The target is a sigma-70 family RNA polymerase sigma factor from Microbacteriaceae.

Target sequence: MTAAGGTNEYELWAWAVEGDAGAFGEIFDLHRDRVFGHALRALASRHDAEDVTAIAFLELWRHRRRVRVVNGSIVGWLLVTTNNVCRNQARSARRYRLALAKLSPDPSHPDPADDAGVGIDRARRAPGVRAVFAQLSARDQDILTLCVLEELTTAEAALALRIPIGTVKSRLYRAKSRMAELLLTAAPEAREGWSL

Starting minibinder: MDKEDYAFTRFFLVLFMVKEDKRGGNPLYQIMLDIAKDFKAYLNGESPLSKEELIEKIRKAKNSLKGSEEEKRVVEELIEVIK

In silico complex, binder last:
Amino acid sequence: MTAAGGTNEYELWAWAVEGDAGAFGEIFDLHRDRVFGHALRALASRHDAEDVTAIAFLELWRHRRRVRVVNGSIVGWLLVTTNNVCRNQARSARRYRLALAKLSPDPSHPDPADDAGVGIDRARRAPGVRAVFAQLSARDQDILTLCVLEELTTAEAALALRIPIGTVKSRLYRAKSRMAELLLTAAPEAREGWSL
Amino acid sequence: MDKEDYAFTRFFLVLFMVKEDKRGGNPLYQIMLDIAKDFKAYLNGESPLSKEELIEKIRKAKNSLKGSEEEKRVVEELIEVIK
Repeated sequence: MTAAGGTNEYELWAWAVEGDAGAFGEIFDLHRDRVFGHALRALASRHDAEDVTAIAFLELWRHRRRVRVVNGSIVGWLLVTTNNVCRNQARSARRYRLALAKLSPDPSHPDPADDAGVGIDRARRAPGVRAVFAQLSARDQDILTLCVLEELTTAEAALALRIPIGTVKSRLYRAKSRMAELLLTAAPEAREGWSL
Repeated sequence: MDKEDYAFTRFFLVLFMVKEDKRGGNPLYQIMLDIAKDFKAYLNGESPLSKEELIEKIRKAKNSLKGSEEEKRVVEELIEVIK
């Protein structure tokens, strides 16, 4: 069974939920670049963004029966999941890499790096909006992703997150306020001449 | 995503989907797993095969994916990337 041309995402997703690999492949094609771009902005690492993209779609597959089409797409769920994968980067990447390792001929296990001082913070020193977004709570990150980046209405975000619309409205207000507050205290704005 | 990242990601997603499909997809899993192992060995410099020999071996394995059009498609896309 294939999703022919002219099929909307509701029909395509219905087939993917039932396990149709071709339909899932079309879902991947529709959203992969959006997911990758989102991960790249969050992590500033192409390699890590590639891993996060694969992990997000694997999570989409595993949870497909719970994922709802909202505003004509499942992309909101994907981007919220991408946030979660980014927040748990090391554990998610390790799990994904262990799954891939079962596919290799058995080279001896690579030795751990000799680097006694693990400096993982270079990407986390990235200025401005990325660093501020990373400091937000998971709830704030998700609500900004859906309502600001994806421009879902509060009603649509409520459906996507399965929470009351009033909760979405209050979270959105707080998340915008917190983001603005953190941006005002970020060092790059101080270097540009004045405070607000 | 670039073309190589796309092909790898699609192939491994289909491999994991076949692994999780308990309805009887086990023969497909082993074929695709063997393709993955050959490809990874080549990338790591651990394969005695030339690029052309690898492609031919993968094509032969692809022809064993009976009734599995999506699996064949992602394998063909993988071949196109390594040419």

All structures and outcomes below are model predictions, and none has been tested experimentally.

## Step 1: Y6L, R10N, F16I

In the binder's first helix, Y6 lay against the target's F28, D29 and R32, hydrogen-bonding to D29. R10 touched target G25 and F28, and F16 touched target L58 and A99.

The predicted outcome of substituting all three was a loss against the starting design. The model could not place the variant confidently, so losing the tyrosine's ring and hydrogen bond is only one possible cause.

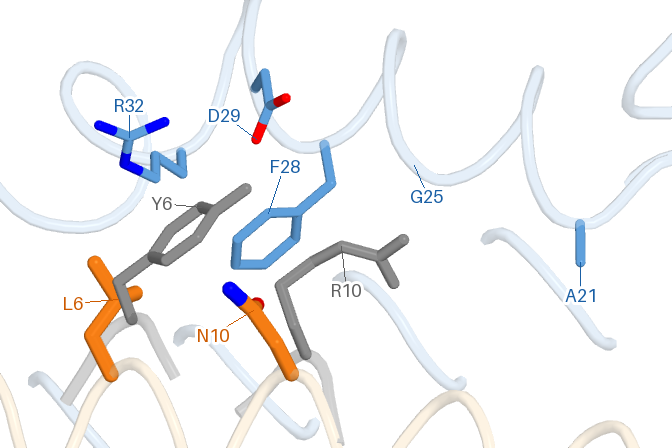
Y6L and R10N on the earlier pose, with old side chains gray, new ones orange, and target residues, including F28 and D29, blue. Only one of the repeated predictions is pictured each time, with dashes for its possible hydrogen bonds; the text follows the consensus of the predictions, so the two can differ.

## Step 2: T9N, K40R

T9 sat against target F28 and A54, while K40, in the binder's second helix, only grazed target L100 and S104. Predicted binding was diminished by this pair. No reliable pose emerged, though asparagine may be too polar for threonine's nonpolar neighbors.

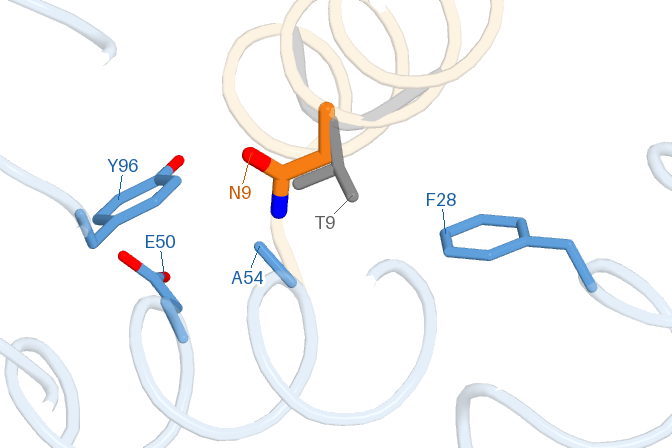
T9N beside target F28 and A54.

## Step 3: M1L, K40Q

M1, in the binder's opening loop, rested on target R32 and F36, with a backbone hydrogen bond to D33. K40 was peripheral. If tested, this variant should come out behind the running best. Its placement was uncertain, leaving no contacts to explain why.

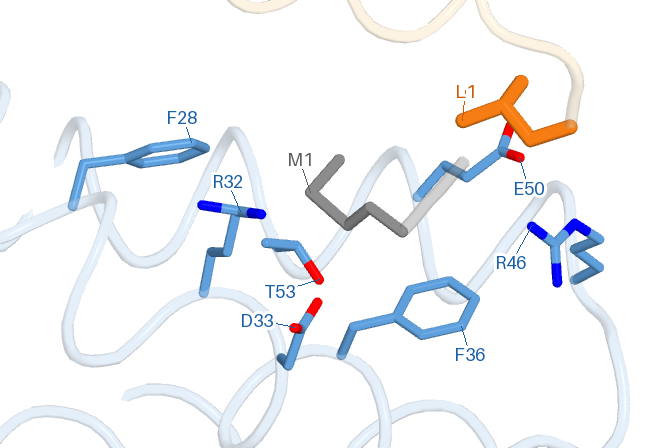
M1L on the earlier pose, near target R32, D33 and F36.

## Step 4: D2E, F16D

D2 formed a salt bridge with target R46, and F16 leaned on target L58 and A99. According to the model, these substitutions likely diminished binding. There was no dependable pose, but putting a charge beside L58 may have been costly.

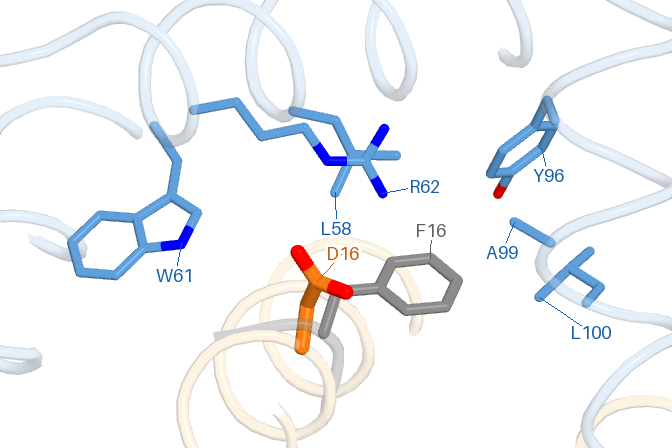
F16D near target L58, W61 and A99.

## Step 5: E20R, K40E

These substitutions reversed the charges of E20, which hydrogen-bonded to target W61, and the outlying K40. The computed outcome was a loss, with no settled pose. Arginine cannot accept a hydrogen bond from tryptophan as glutamate can, which may have contributed.

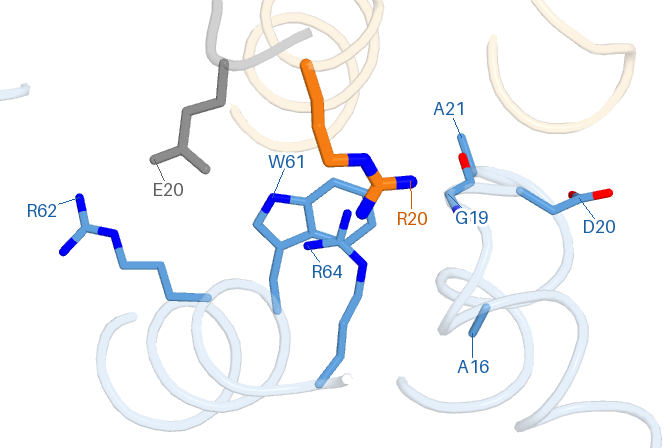
E20R on the earlier pose, near target W61, R62 and R64.

## Step 6: E20D, K40L

Here E20, the partner of target W61, was shortened, and K40, at the edge of the interface, became hydrophobic. Modelled binding was diminished. Without a trustworthy pose, neither substitution could be singled out.

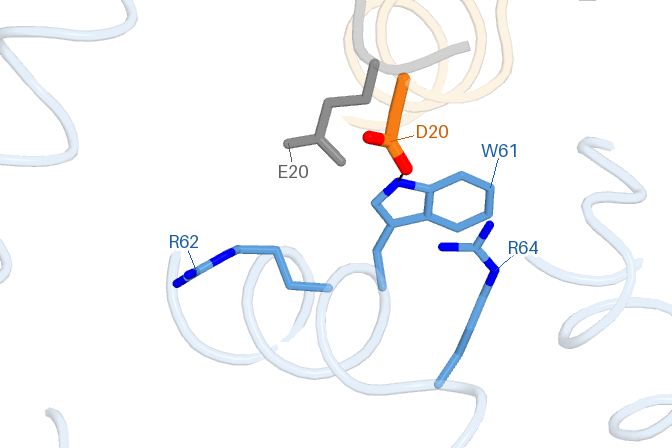
E20D beside target W61, R62 and R64.

## Step 7: M17E, A36V

M17 nestled among target A21, F24 and W61, and A36 touched target L103. In a test, this variant should fall behind the running best, still the starting design. The model found no convincing arrangement, plausibly because glutamate brought a charge into a hydrophobic patch.

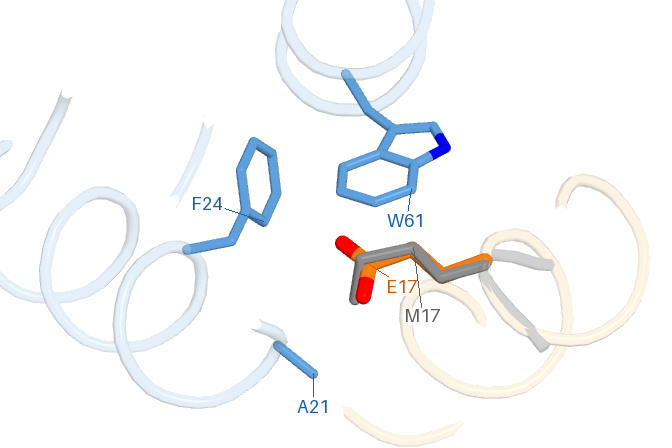
M17E on the earlier pose, among target A21, F24 and W61.

## Step 8: D5S, K40R

D5 made a salt bridge with target R46 but also pressed against the like-charged target E50. K40 skimmed target L100 and S104. From what the model said, the pair likely enhanced binding greatly, and it became the running best.

S5 hydrogen-bonded to target E50, while R40 only brushed target L100 and L103. Elsewhere, binder D2 lost its bridge to target R46 and approached E50, and binder K19 was no longer close to target K102. Trading repulsion for a hydrogen bond at position 5 seems the likeliest explanation, although D5S was never tried alone.

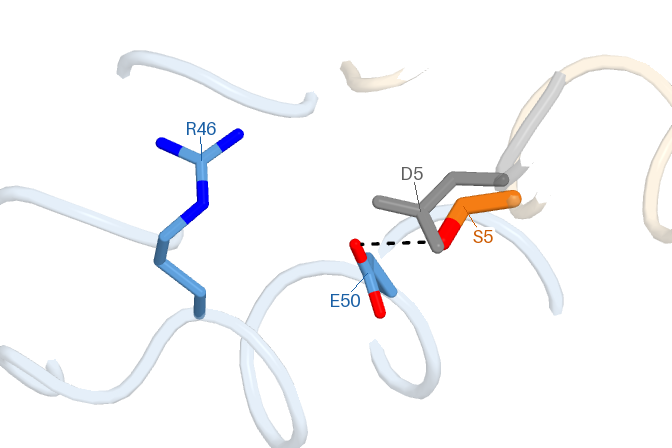
D5S beside target R46 and E50.

## Step 9: E20D, P27A, L28D

E20 hydrogen-bonded to target W61, whereas P27 and L28, in the binder's second helix, had no lasting contact with the target. The predicted outcome was an improvement, and all three substitutions were carried forward.

The binder's D20 kept the hydrogen bond and also rested against the tryptophan. Its A27 and D28 stayed off the interface, and K19 was again near target K102. A snugger fit at W61 may have helped, but E20D was also part of the loss in step 6, so the accompanying changes probably mattered.

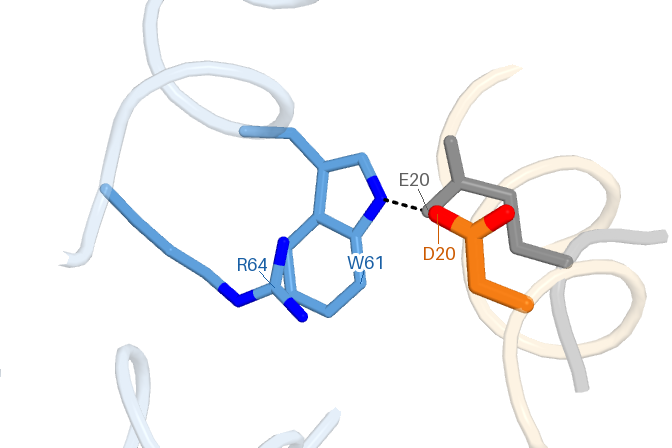
E20D beside target W61 and R64.

## Step 10: F8Y, R40H, E70T

F8 touched target L100, and R40 by now hydrogen-bonded to target S104 and the backbone of D106. E70, in the binder's fourth helix, lay on target A21 and G22.

Predicted binding was sharply diminished. Y8 hardly reached target L100 and H40 had no steady partner, while T70 kept its neighbors and added a hydrogen bond to the backbone of target G22. The losses at positions 8 and 40 probably outweighed that bond.

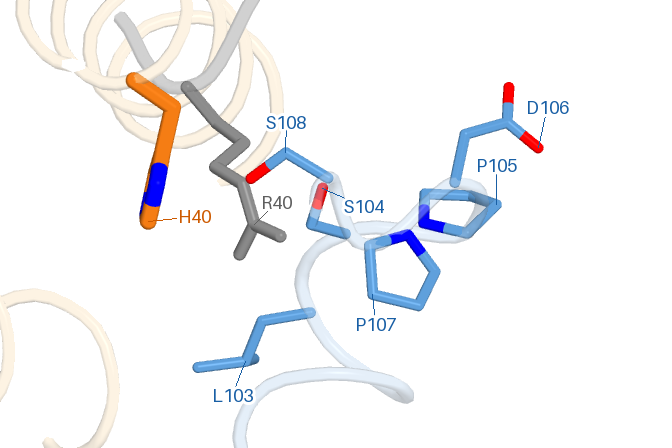
R40H near target S104 and D106.

## Step 11: M1R, E70F

M1 now lay against target F36 and E50, and E70 against target A21 and G22. If tested, this pair should finish far behind the running best. Its pose was unresolved, though a bulky ring may fit poorly so close to the target's backbone at G22.

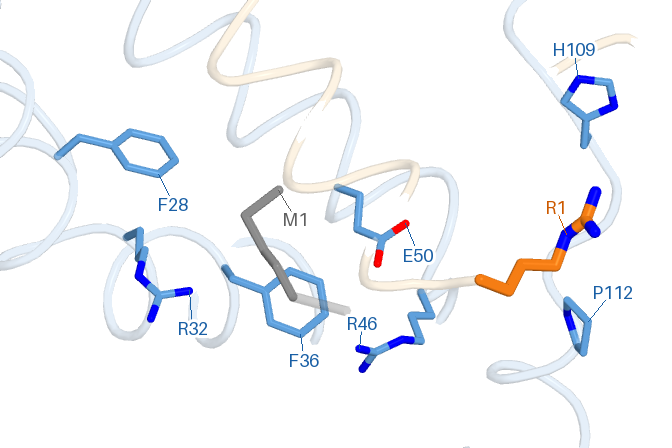
M1R on the earlier pose, near target R32, F36 and E50.

## Step 12: S5E, R40E

S5 hydrogen-bonded to target E50, and R40 to target S104 and D106. The model indicated that glutamates at both sites likely weakened binding severely. It offered no firm pose, but each new acid could have been repelled by a target acid nearby.

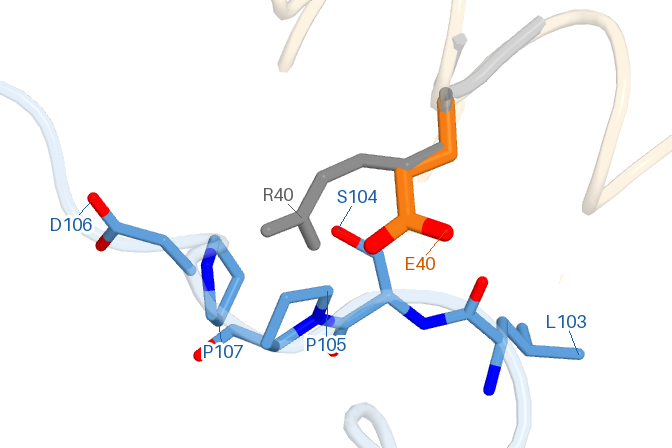
R40E on the earlier pose, near target S104 and D106.

## Step 13: R10K, F12D, F16A

R10 touched target F28 and formed a salt bridge with D29. F12 lay against target Y96, L100 and L103, and F16 against target L58. The computed outcome was an improvement, making this the running best.

K10 kept the arginine's contacts and added target G25, while A16 only grazed target L58 and W61. D12 settled against the target loop at L98 and A99, hydrogen-bonding to the backbone of A99 and L100. Aspartate readily accepts hydrogen bonds from exposed backbone amides, which may have more than repaid the loss of two aromatic rings. The three substitutions were not separated, however.

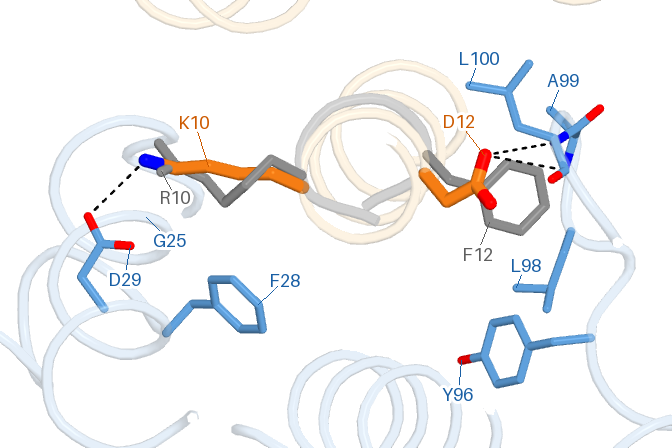
F12D and R10K with target F28, D29, A99 and L100.

## Step 14: Y6F, D20R

Y6 hydrogen-bonded to target D29 while lying on F28 and R32, and binder D20 hydrogen-bonded to target W61. Modelled binding was greatly diminished by the pair.

Both bonds disappeared and the binder shifted. F6 now touched target F28, R32, D33 and F36, and R20 sat near the positive target R62. That repulsion could also help account for step 5.

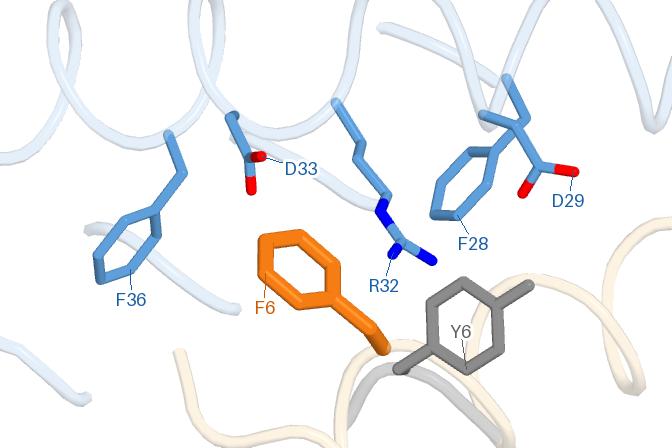
Y6F among target F28, D29, R32 and F36.

## Step 15: F8L, M17L, E70W

F8 touched target L100, M17 reached target G19, A21, F24 and W61, and E70 met target A21 and G22. Put to a test, this variant should trail the running best by a wide margin. It could not be positioned reliably. Leucine may lack methionine's reach, or tryptophan may be too large for position 70.

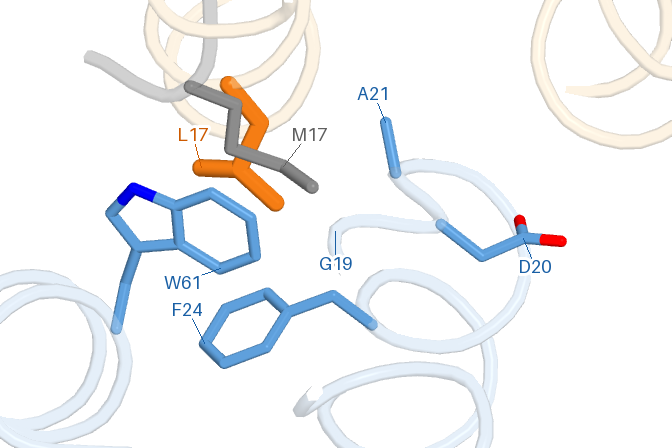
M17L among target G19, A21, F24 and W61.

## Step 16: S5E, D12F, L13I

S5 bonded to target E50 and D12 to the backbone of target A99 and L100. L13 sat among target F24, F28, F57 and L58. By the model's account, these substitutions likely diminished binding.

I13 kept the same neighbors. F12 met target L58, Y96, L100 and L103 but gave up the backbone bonds, and E5 put a negative charge back beside target E50. The polar changes therefore look the more likely causes.

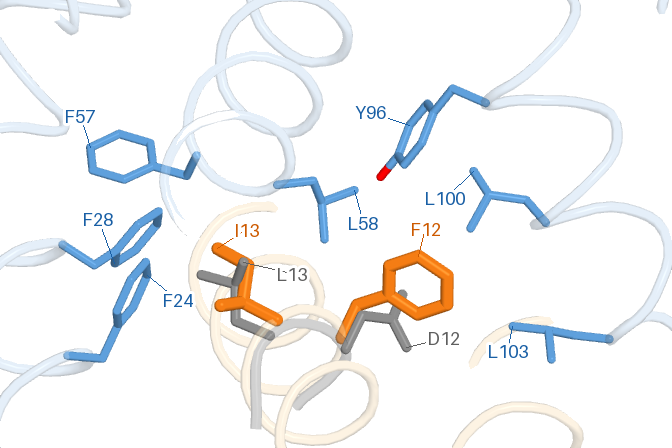
L13I and D12F with target F24, F28, F57, L58 and L100.

## Step 17: M1E, T9R

M1 rested on target R32, F36 and T53, and T9 on target F28 and A54. The predicted outcome was a large loss.

The binder shifted, with E1 near the like-charged target D33. R9 touched target E50 and A54 and formed a salt bridge with D51, which apparently could not make up for the repulsion and disturbed packing.

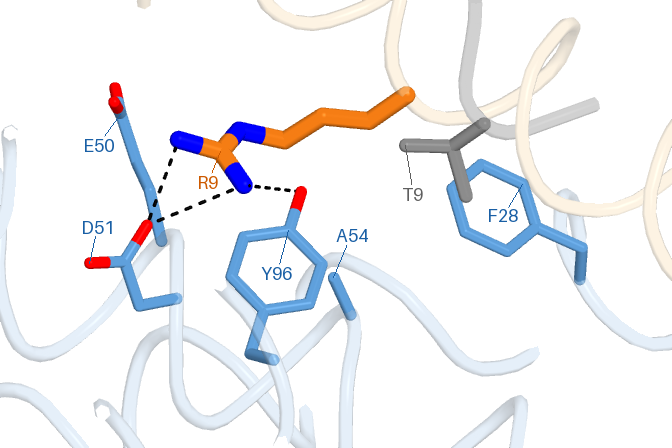
T9R near target F28, E50, D51 and A54.

## Step 18: M17I, N44I, E70L

M17 occupied the patch around target F24 and W61, E70 touched target A21 and G22, and N44 had no persistent partner. If tested, this variant should land far behind the running best. No clear pose emerged to explain it, though branched isoleucine may fit less well than flexible methionine.

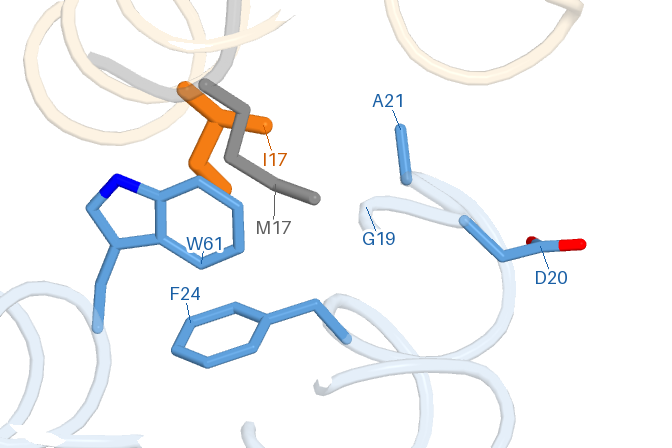
M17I on the earlier pose, among target A21, F24 and W61.

## What this target wants

The best design came from step 13 and was predicted to bind far better than the start. It carried D5S, R10K, F12D, F16A, E20D, P27A, L28D and K40R.

Final sequence: MDKESYAFTKFDLVLAMVKDDKRGGNADYQIMLDIAKDFRAYLNGESPLSKEELIEKIRKAKNSLKGSEEEKRVVEELIEVIK

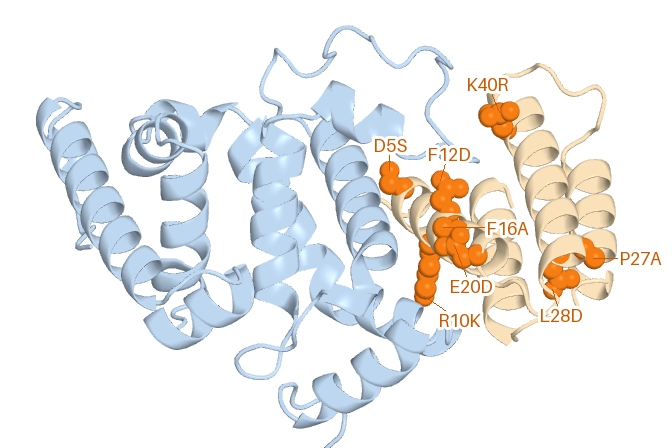
The final complex, with the target pale blue, the binder pale orange, and side chains that differ from the start as orange spheres.

The predictions favor an interface built mainly on the binder's first helix. At its center, compact T9 and hydrophobic L13 and M17 cover the target's F24, F28, A54, F57, L58 and W61. Binder M1 lies on target F36, while binder F8, F11, A36, F39 and L78 surround target L100.

Around that core, they favor well-matched polar groups: a small neutral hydroxyl at position 5 for target E50, tyrosine at 6 and a positive charge at 10 for target D29, aspartate at 12 and arginine at 40 for the target's loop backbone, and an acid at 20 for target W61.

They disfavor acids at binder positions 1 and 5, arginine at 20, larger polar residues at 9, replacements for M17, and bulky hydrophobic residues at 70. Because every step combined substitutions, each of these preferences is an inference.